User: The target is the NlpC/P60 domain of probable endopeptidase Cgl2188 from Corynebacterium glutamicum.

Target sequence: ASTGQAIVDAARTKIGSPYGWGATGPNAFDCSGLTSWAYSQVGKSIPRTSQAQAAQGTPVAYSDLQAGDIVAFYSGATHVGIYSGHGTVIHALNSSTPLSEHSLDYMPFHSAVRF

Starting nanobody, numbered sequentially: EVQLVESGGGVVQPGGSLRLSCAASGFTIEDYQMHWVRQAPGKGPEWVSSIVGIRALTLYADSVKGRFTISRDNSKNTLYLQMNSLRPEDTALYYCARTNDPVLPGELLLEDLDYSSQGTLVTVSS

Folding the sequences together gives this model.
């Protein structure tokens, strides 16, 4: 399995976990806490905040997305998730919604990066 | 500076059609989740439809699916709702809204909206 798929697999083990502002796992996550935690499971360190992740990774076009890529959403790159490889993102959405996987297109795409 | 101005409401007979418009200024609508929300007299707000981001995913509440069509004209920065086969239960104040917080369109709450229009009344009666 690719490193990207391993990141996706790690993130999937946390579907159902509660959202927690400032949380980085293993029992609760905010959006960039989930991405940073999942990357740490494969030995990679990425920036803590969604804006820093979106700014510091290697840019990836929407059409070039691969499993494990970080997708940023909304004006200001205020939300991030992990691209599954199959049109969905795994993410910690908000305090009312446990970690989940939804269509990439339910939230307005801002940018994507690869580390 | 961000404004949403809606128009197109009115009185229509059951089975009739109306088209609502929502002109946006201060932002580019294709960069956001845009929604139509309605509030019937004496009831809370109800999500109707959304159009999301540059790829324009459209979503509808079950109660309007097949009868209403959300669309937009990006060159006019304007959101539309085509309402066909109108029923008395569609009577409500309709307004357009934007979100810029992480939320699923079908799980939208009033507090999730960062900007909304004042609303235009749609009355479906014989």
């Amino acid at each position: 399995a690719s490193t990207g798929q391993a990141i996706v697999d790690a993130a999937r083990t946390k579907i159902g976990s509660p959202y927690g502002w400032g949380a980085t796992g293993p029992n609760a996550f905010d959006c960039s806490g989930l991405t940073s935690w999942a990357y740490s499971q494969v030995g990679k360190s990425i920036p803590r905040t969604s804006q820093a992740q979106a700014a510091q990774g290697t840019p990836v076009a929407y059409s070039d997305l691969q499993a494990g890529d970080i997708v940023a959403f909304y004006s200001g790159a205020t939300h991030v998730g992990i691209y599954s490889g199959h049109g969905t993102v795994i993410h910690a959405l908000n305090s009312s919604t446990p970690l989940s996987e939804h269509s990439l297109d339910y939230m307005p795409f801002h940018s994507a990066v690869r580390f | 500076e961000v404004q949403l101005v809606e128009s197109g409401g009115g009185v229509v007979q059951p089975g009739g059609s109306l088209r609502l418009s929502c002109a946006a200024s201060g932002f580019t609508i294709e960069d956001y989740q845009m929604h139509w929300v309605r509030q019937a007299p004496g009831k809370g707000p109800e999500w109707v439809s959304s159009i999301v981001g540059i790829r324009a995913l459209t979503l509808y509440a079950d109660s309007v699916k097949g009868r209403f069509t959300i669309s937009r004209d990006n060159s006019k920065n304007t959101l539309y709702l085509q309402m066909n086969s109108l029923r008395p239960e569609d009577t409500a104040l309709y307004y357009c809204a934007r979100t810029n917080d992480p939320v699923l369109p079908g799980e939208l709450l009033l507090e999730d909206l960062d900007y909304s229009s004042q609303g235009t009344l749609v009355t479906v009666s014989s």

Model: Every structure and binding outcome here is predicted rather than measured.

User: Does changing the nanobody's Val52 to Met and Pro102 to Tyr favour or disfavour binding?

Model: It disfavours predicted binding, so the starting nanobody remains the working design. Val52 rests against the target's Tyr106, Met107 and Pro108. Pro102 fits against target Tyr74, His79 and Leu93, and its backbone hydrogen-bonds to Asn94. The mutant cannot be placed reliably; either larger side chain may crowd its site.

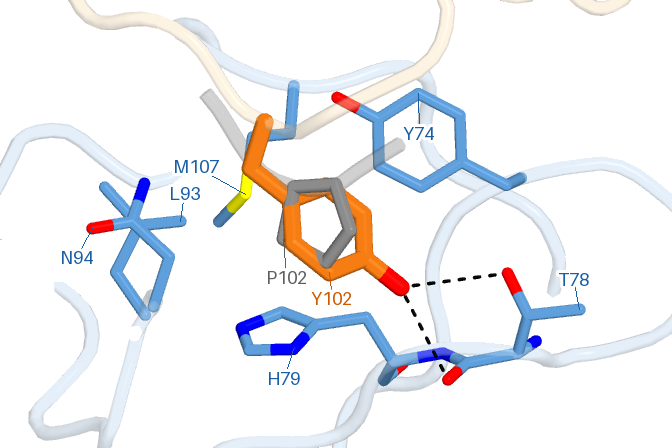
Pro102 to Tyr, with the old side chain gray, the new one orange, and target residues including Tyr74, His79 and Leu93 blue. These views use one predicted model apiece and draw its polar contacts as dashes; the text follows the consensus of the predictions, so the two can differ.

User: Assess whether Arg55 to Met damages binding.

Model: It doesn't; predicted binding is about stable, and the mutation is not kept. Arg55 touches and hydrogen-bonds to target Tyr62 and forms a salt bridge with Asp105. Methionine has no charge, so that bridge seems dispensable, although the mutant's pose is uncertain.

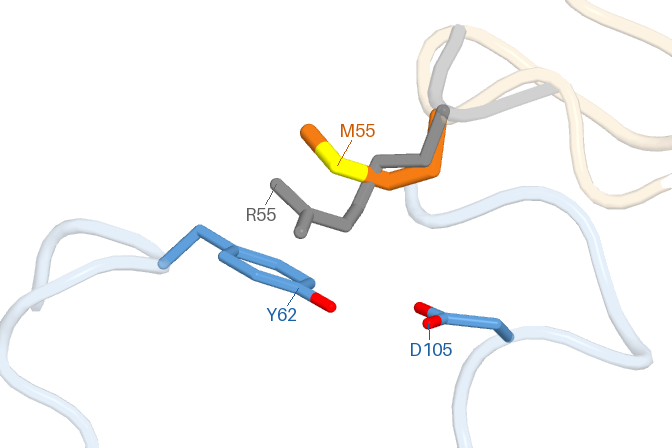
Arg55 to Met beside target Tyr62 and Asp105.

User: Is binding gained or reduced with Gln33 to Pro?

Model: Slightly reduced, in the prediction. Gln33 lies against target Tyr74 and Pro108, hydrogen-bonding to Tyr74 and the backbone of Tyr106. Proline lacks both its reach and its amide, but without a dependable pose the cause stays open.

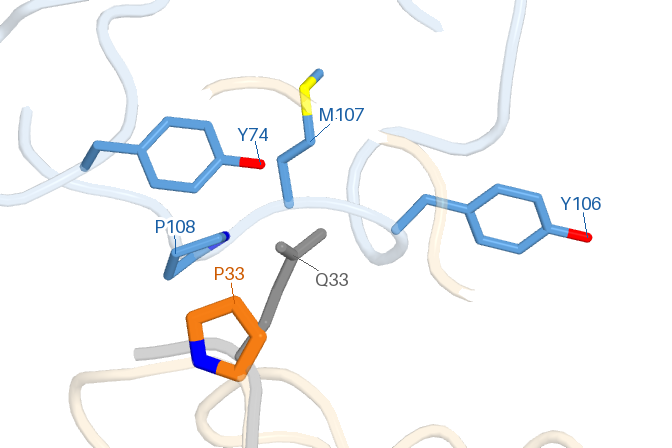
Gln33 to Pro near target Tyr74, Tyr106 and Pro108.

User: Say whether Gln33 to Asn hurts or helps.

Model: It hurts predicted binding, so Gln33 stays. Asparagine keeps the amide but is one carbon shorter. Its contacts are unresolved, though the result suggests that an amide is little use without the length to reach target Tyr74 and Pro108.

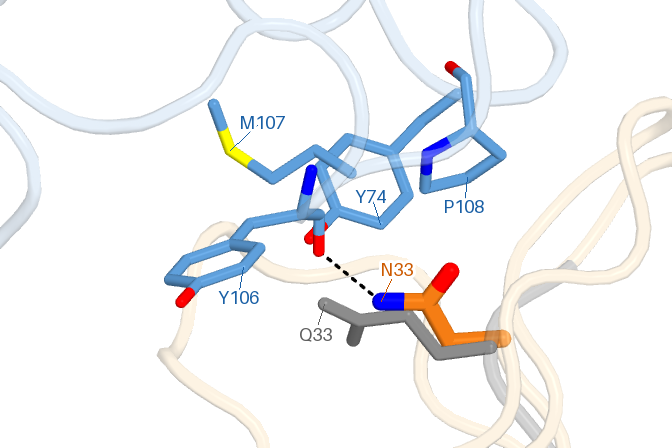
Gln33 to Asn near target Tyr74, Tyr106 and Pro108.

User: Comment on Asn100 to Thr, Asp101 to Ile, Leu104 to Asn and Pro105 to Val together.

Model: They disfavour modelled binding and are dropped. Asn100 touches target Tyr74 and hydrogen-bonds to the Ser75 backbone, while the backbone of Asp101 bonds to target Tyr74. Leu104 covers target Leu93, His102 and Tyr106, the last of which Pro105 grazes. Losing leucine's hydrophobic surface could be costly, but no mutation is isolated and no clear pose emerges.

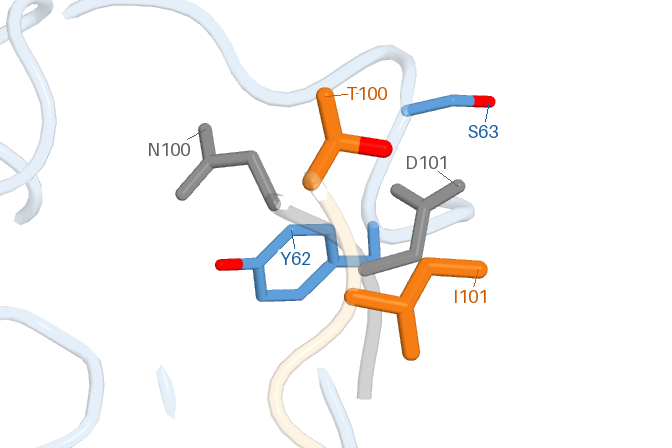
Asn100 to Thr and Asp101 to Ile, with the old binder laid onto the new pose near target Tyr62 and Ser63.

User: Does Leu57 to Tyr damage binding?

Model: It doesn't; expected binding holds about level, and Leu57 stays. Both side chains lean on target Asp105 and Tyr106. Elsewhere, the nanobody's Tyr32 loses its packing against target Ser75, and Arg55 loses its hydrogen bond and salt bridge, again suggesting that those polar links contribute little.

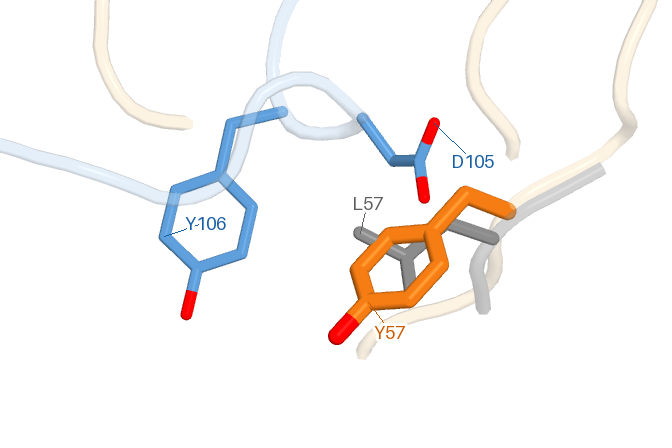
Leu57 to Tyr beside target Asp105 and Tyr106.

User: Is binding gained or reduced with Arg55 to Met, Leu59 to Tyr, Pro102 to Ile and Val103 to Ile?

Model: Reduced, by prediction, and none is kept. Leu59 only skims target Tyr106, Val103 bonds to target Tyr74 through its backbone, and Met55 alone is about neutral. Suspicion falls on losing the well-seated Pro102 ring, but the mutant's placement is too doubtful to confirm this.

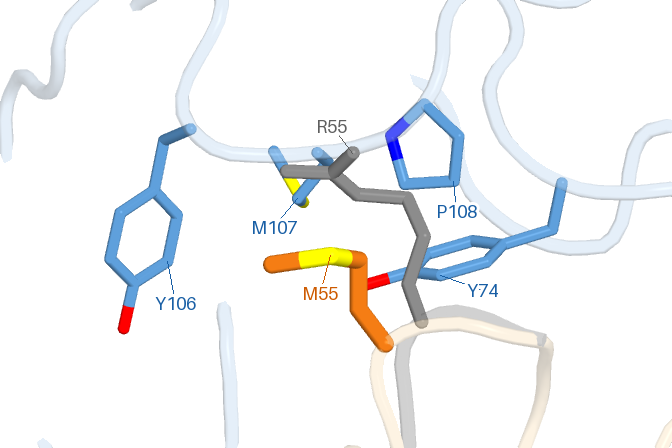
Arg55 to Met, with the old binder overlaid on the new pose near target Tyr74, Tyr106 and Pro108.

User: Does Asp101 to Tyr hurt or help?

Model: It helps predicted binding, and Tyr101 enters the working design. The backbone hydrogen bond to target Tyr74 survives, and the new ring meets target Asn94. The gain plausibly comes from adding contact surface while preserving the loop's backbone grip.

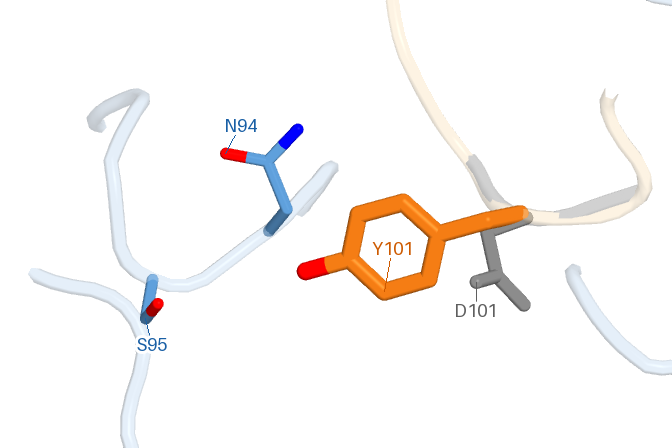
Asp101 to Tyr beside target Asn94 and Ser95.

User: Do Tyr32 to Leu, Gly53 to Ile, Asn100 to Trp and Pro102 to Gly favour or disfavour binding?

Model: They strongly disfavour computed binding and are discarded. Tyr32 and Asn100 both hydrogen-bond to target Ser75 in the working design, and Gly53 brushes target Pro108. Added bulk at 53 and 100 may not fit, and glycine at 102 may loosen the loop, though there is no trustworthy pose to check.

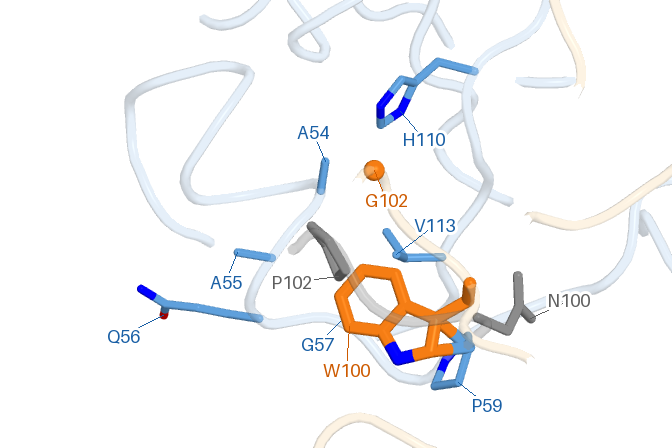
Asn100 to Trp and Pro102 to Gly, with the old binder laid onto the new pose near target Gln56, Pro59 and His110.

User: Assess whether Tyr32 to Ile damages binding.

Model: It does; predicted binding suffers, and the working design stands. Tyr32 touches and hydrogen-bonds to target Ser75, whereas isoleucine merely grazes target Pro108. The nanobody's Asn100 also lets go of target Tyr74 and Ser75, and Arg55 loses its hydrogen bond to target Tyr62. New packing of Leu59 against target Tyr106 apparently cannot compensate.

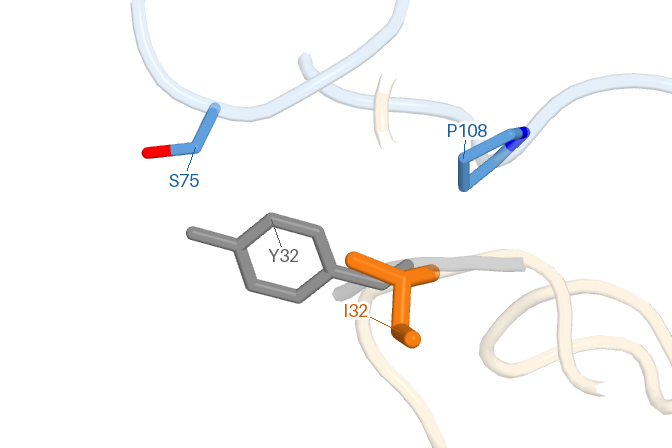
Tyr32 to Ile near target Ser75 and Pro108.

User: Is binding gained or reduced with Val52 to Arg, Gly53 to Leu, Thr99 to Val and Leu104 to Lys?

Model: Greatly reduced, as modelled, so none carries forward. Gly53 and Thr99 hardly reach the target, but Val52 and Leu104 sit on largely hydrophobic surfaces around its Tyr106. Burying charges there is probably costly, although the pose is unsettled and the mutations cannot be separated.

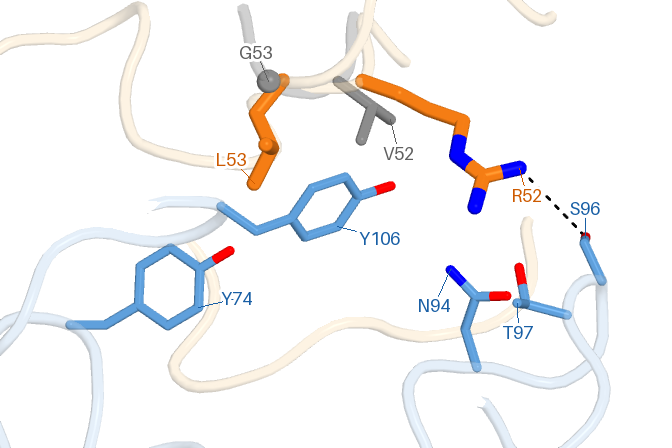
Val52 to Arg and Gly53 to Leu, with the old binder overlaid on the new pose near target Tyr74, Asn94 and Tyr106.

User: Say whether Gln33 to Ile, Gly53 to Phe, Asn100 to Tyr and Val103 to Phe hurt or help.

Model: They hurt predicted binding badly and are set aside. Gln33, Asn100 and the Val103 backbone all engage target Tyr74, while Gly53 lies by target Pro108. Three new aromatic rings may overfill this region, but no reliable pose shows it.

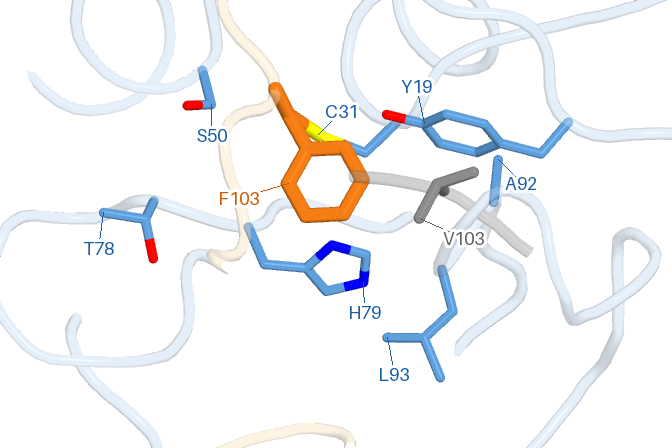
Val103 to Phe, with the old binder laid onto the new pose near target Tyr19, Cys31 and His79.

User: Comment on Asp31 to His, Tyr32 to Ile, Arg55 to Lys and Gly106 to Ser together.

Model: They slightly favour predicted binding, and all join the working design. Asp31 only skims target Ser75 and Pro108, whereas His31 rests on target Ser75 and His110 and makes a backbone-to-backbone hydrogen bond with Ser75. Ile32 still touches that serine, without tyrosine's hydrogen bond. Lys55 lies along target Tyr62 and Asp105, giving up arginine's bond to Tyr62. Nanobody position 106 makes no lasting contact either way.

Elsewhere, Ile54 gains target Tyr62 and Phe109, and Pro105 gains target Tyr106. Gln33 and Val52 lose their links to that tyrosine, and Leu57 leaves target Asp105. Since Ile32 alone is unfavourable, its companions seem to compensate, though none can be singled out.

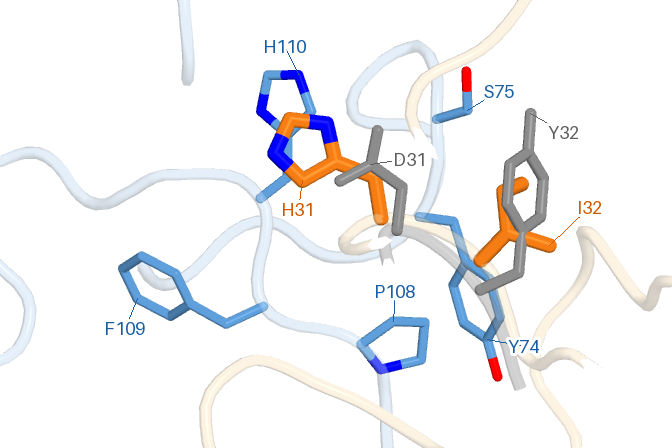
Asp31 to His and Tyr32 to Ile near target Ser75, Pro108 and His110.

User: Do Gln33 to Leu and Leu108 to Val damage binding?

Model: They don't; predicted binding improves greatly, and both are kept. Leu33 gives up glutamine's hydrogen bond to target Tyr74 but still nestles against Tyr74 and Pro108, and Val52 regains target Tyr106. Nanobody residue 108 has no persistent contact before or after. Leucine may suit those two target rings better than a polar amide does, but neither mutation appears alone, and the contacts hardly explain so large a gain.

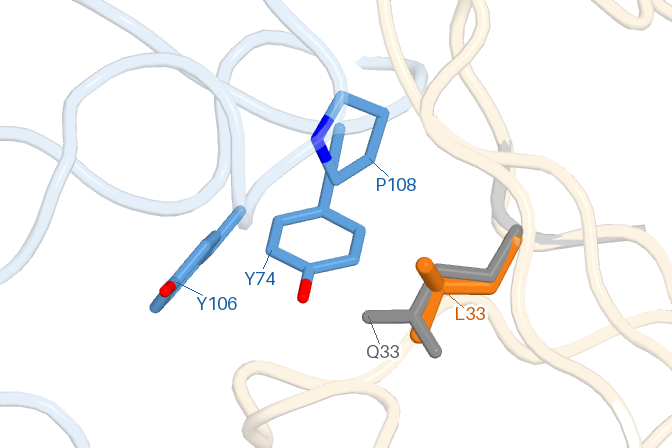
Gln33 to Leu beside target Tyr74, Tyr106 and Pro108.

User: Is binding gained or reduced with Val103 to Arg?

Model: Reduced, in the prediction, so Val103 stays. Arginine keeps the backbone hydrogen bond to target Tyr74, but neighbouring Tyr101 loses its own, and Asn100 no longer presses against target Ser75. Compact, branched valine may hold the loop in shape better than a long, charged side chain.

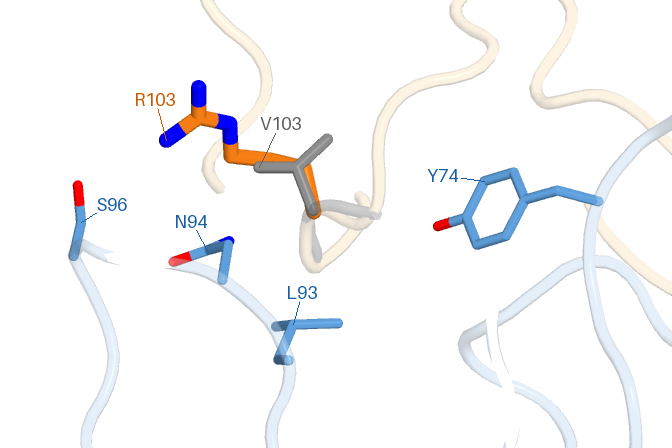
Val103 to Arg near target Tyr74, Leu93, Asn94 and Ser96.

User: Which design is best overall?

Model: The one combining Asp31 to His, Tyr32 to Ile, Gln33 to Leu, Arg55 to Lys, Asp101 to Tyr, Gly106 to Ser and Leu108 to Val. It is predicted to bind far better than the start, with moderate confidence in its interface.

Final sequence: EVQLVESGGGVVQPGGSLRLSCAASGFTIEHILMHWVRQAPGKGPEWVSSIVGIKALTLYADSVKGRFTISRDNSKNTLYLQMNSLRPEDTALYYCARTNYPVLPSEVLLEDLDYSSQGTLVTVSS

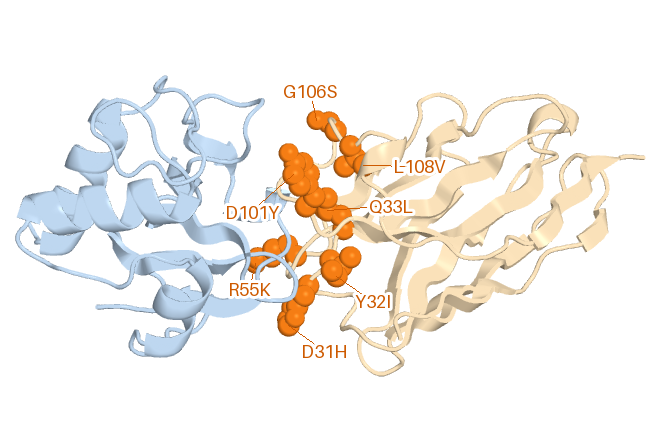
The final complex, with the target pale blue, the nanobody pale orange and the mutated side chains as orange spheres.

User: What does this target want from a binder?

Model: The predictions favour medium-sized hydrophobic side chains at the centre: Leu33 against target Tyr74 and Pro108, Val52 against target Tyr106 through Pro108, Pro102 against target Tyr74, His79 and Leu93, and Leu104 against target Leu93, His102 and Tyr106.

Around these, they favour hydrogen bonds involving backbone atoms, from His31 and Asn100 to target Ser75, from Tyr101 and Val103 to target Tyr74, and from Pro102 to target Asn94. Tyrosine at 101 is the only gain isolated by a single mutation, although its packing against Asn94 does not persist in the final model. Nanobody positions 55 and 57 look tolerant, with no evident need for a salt bridge, while position 32 fares better when it stays against target Ser75.

They argue against proline or asparagine at 33 and arginine at 103. Less certainly, because the evidence comes from combined mutations, they also discourage replacing Pro102, putting polar or charged residues at 52 or 104, and adding bulk at 53 or 100.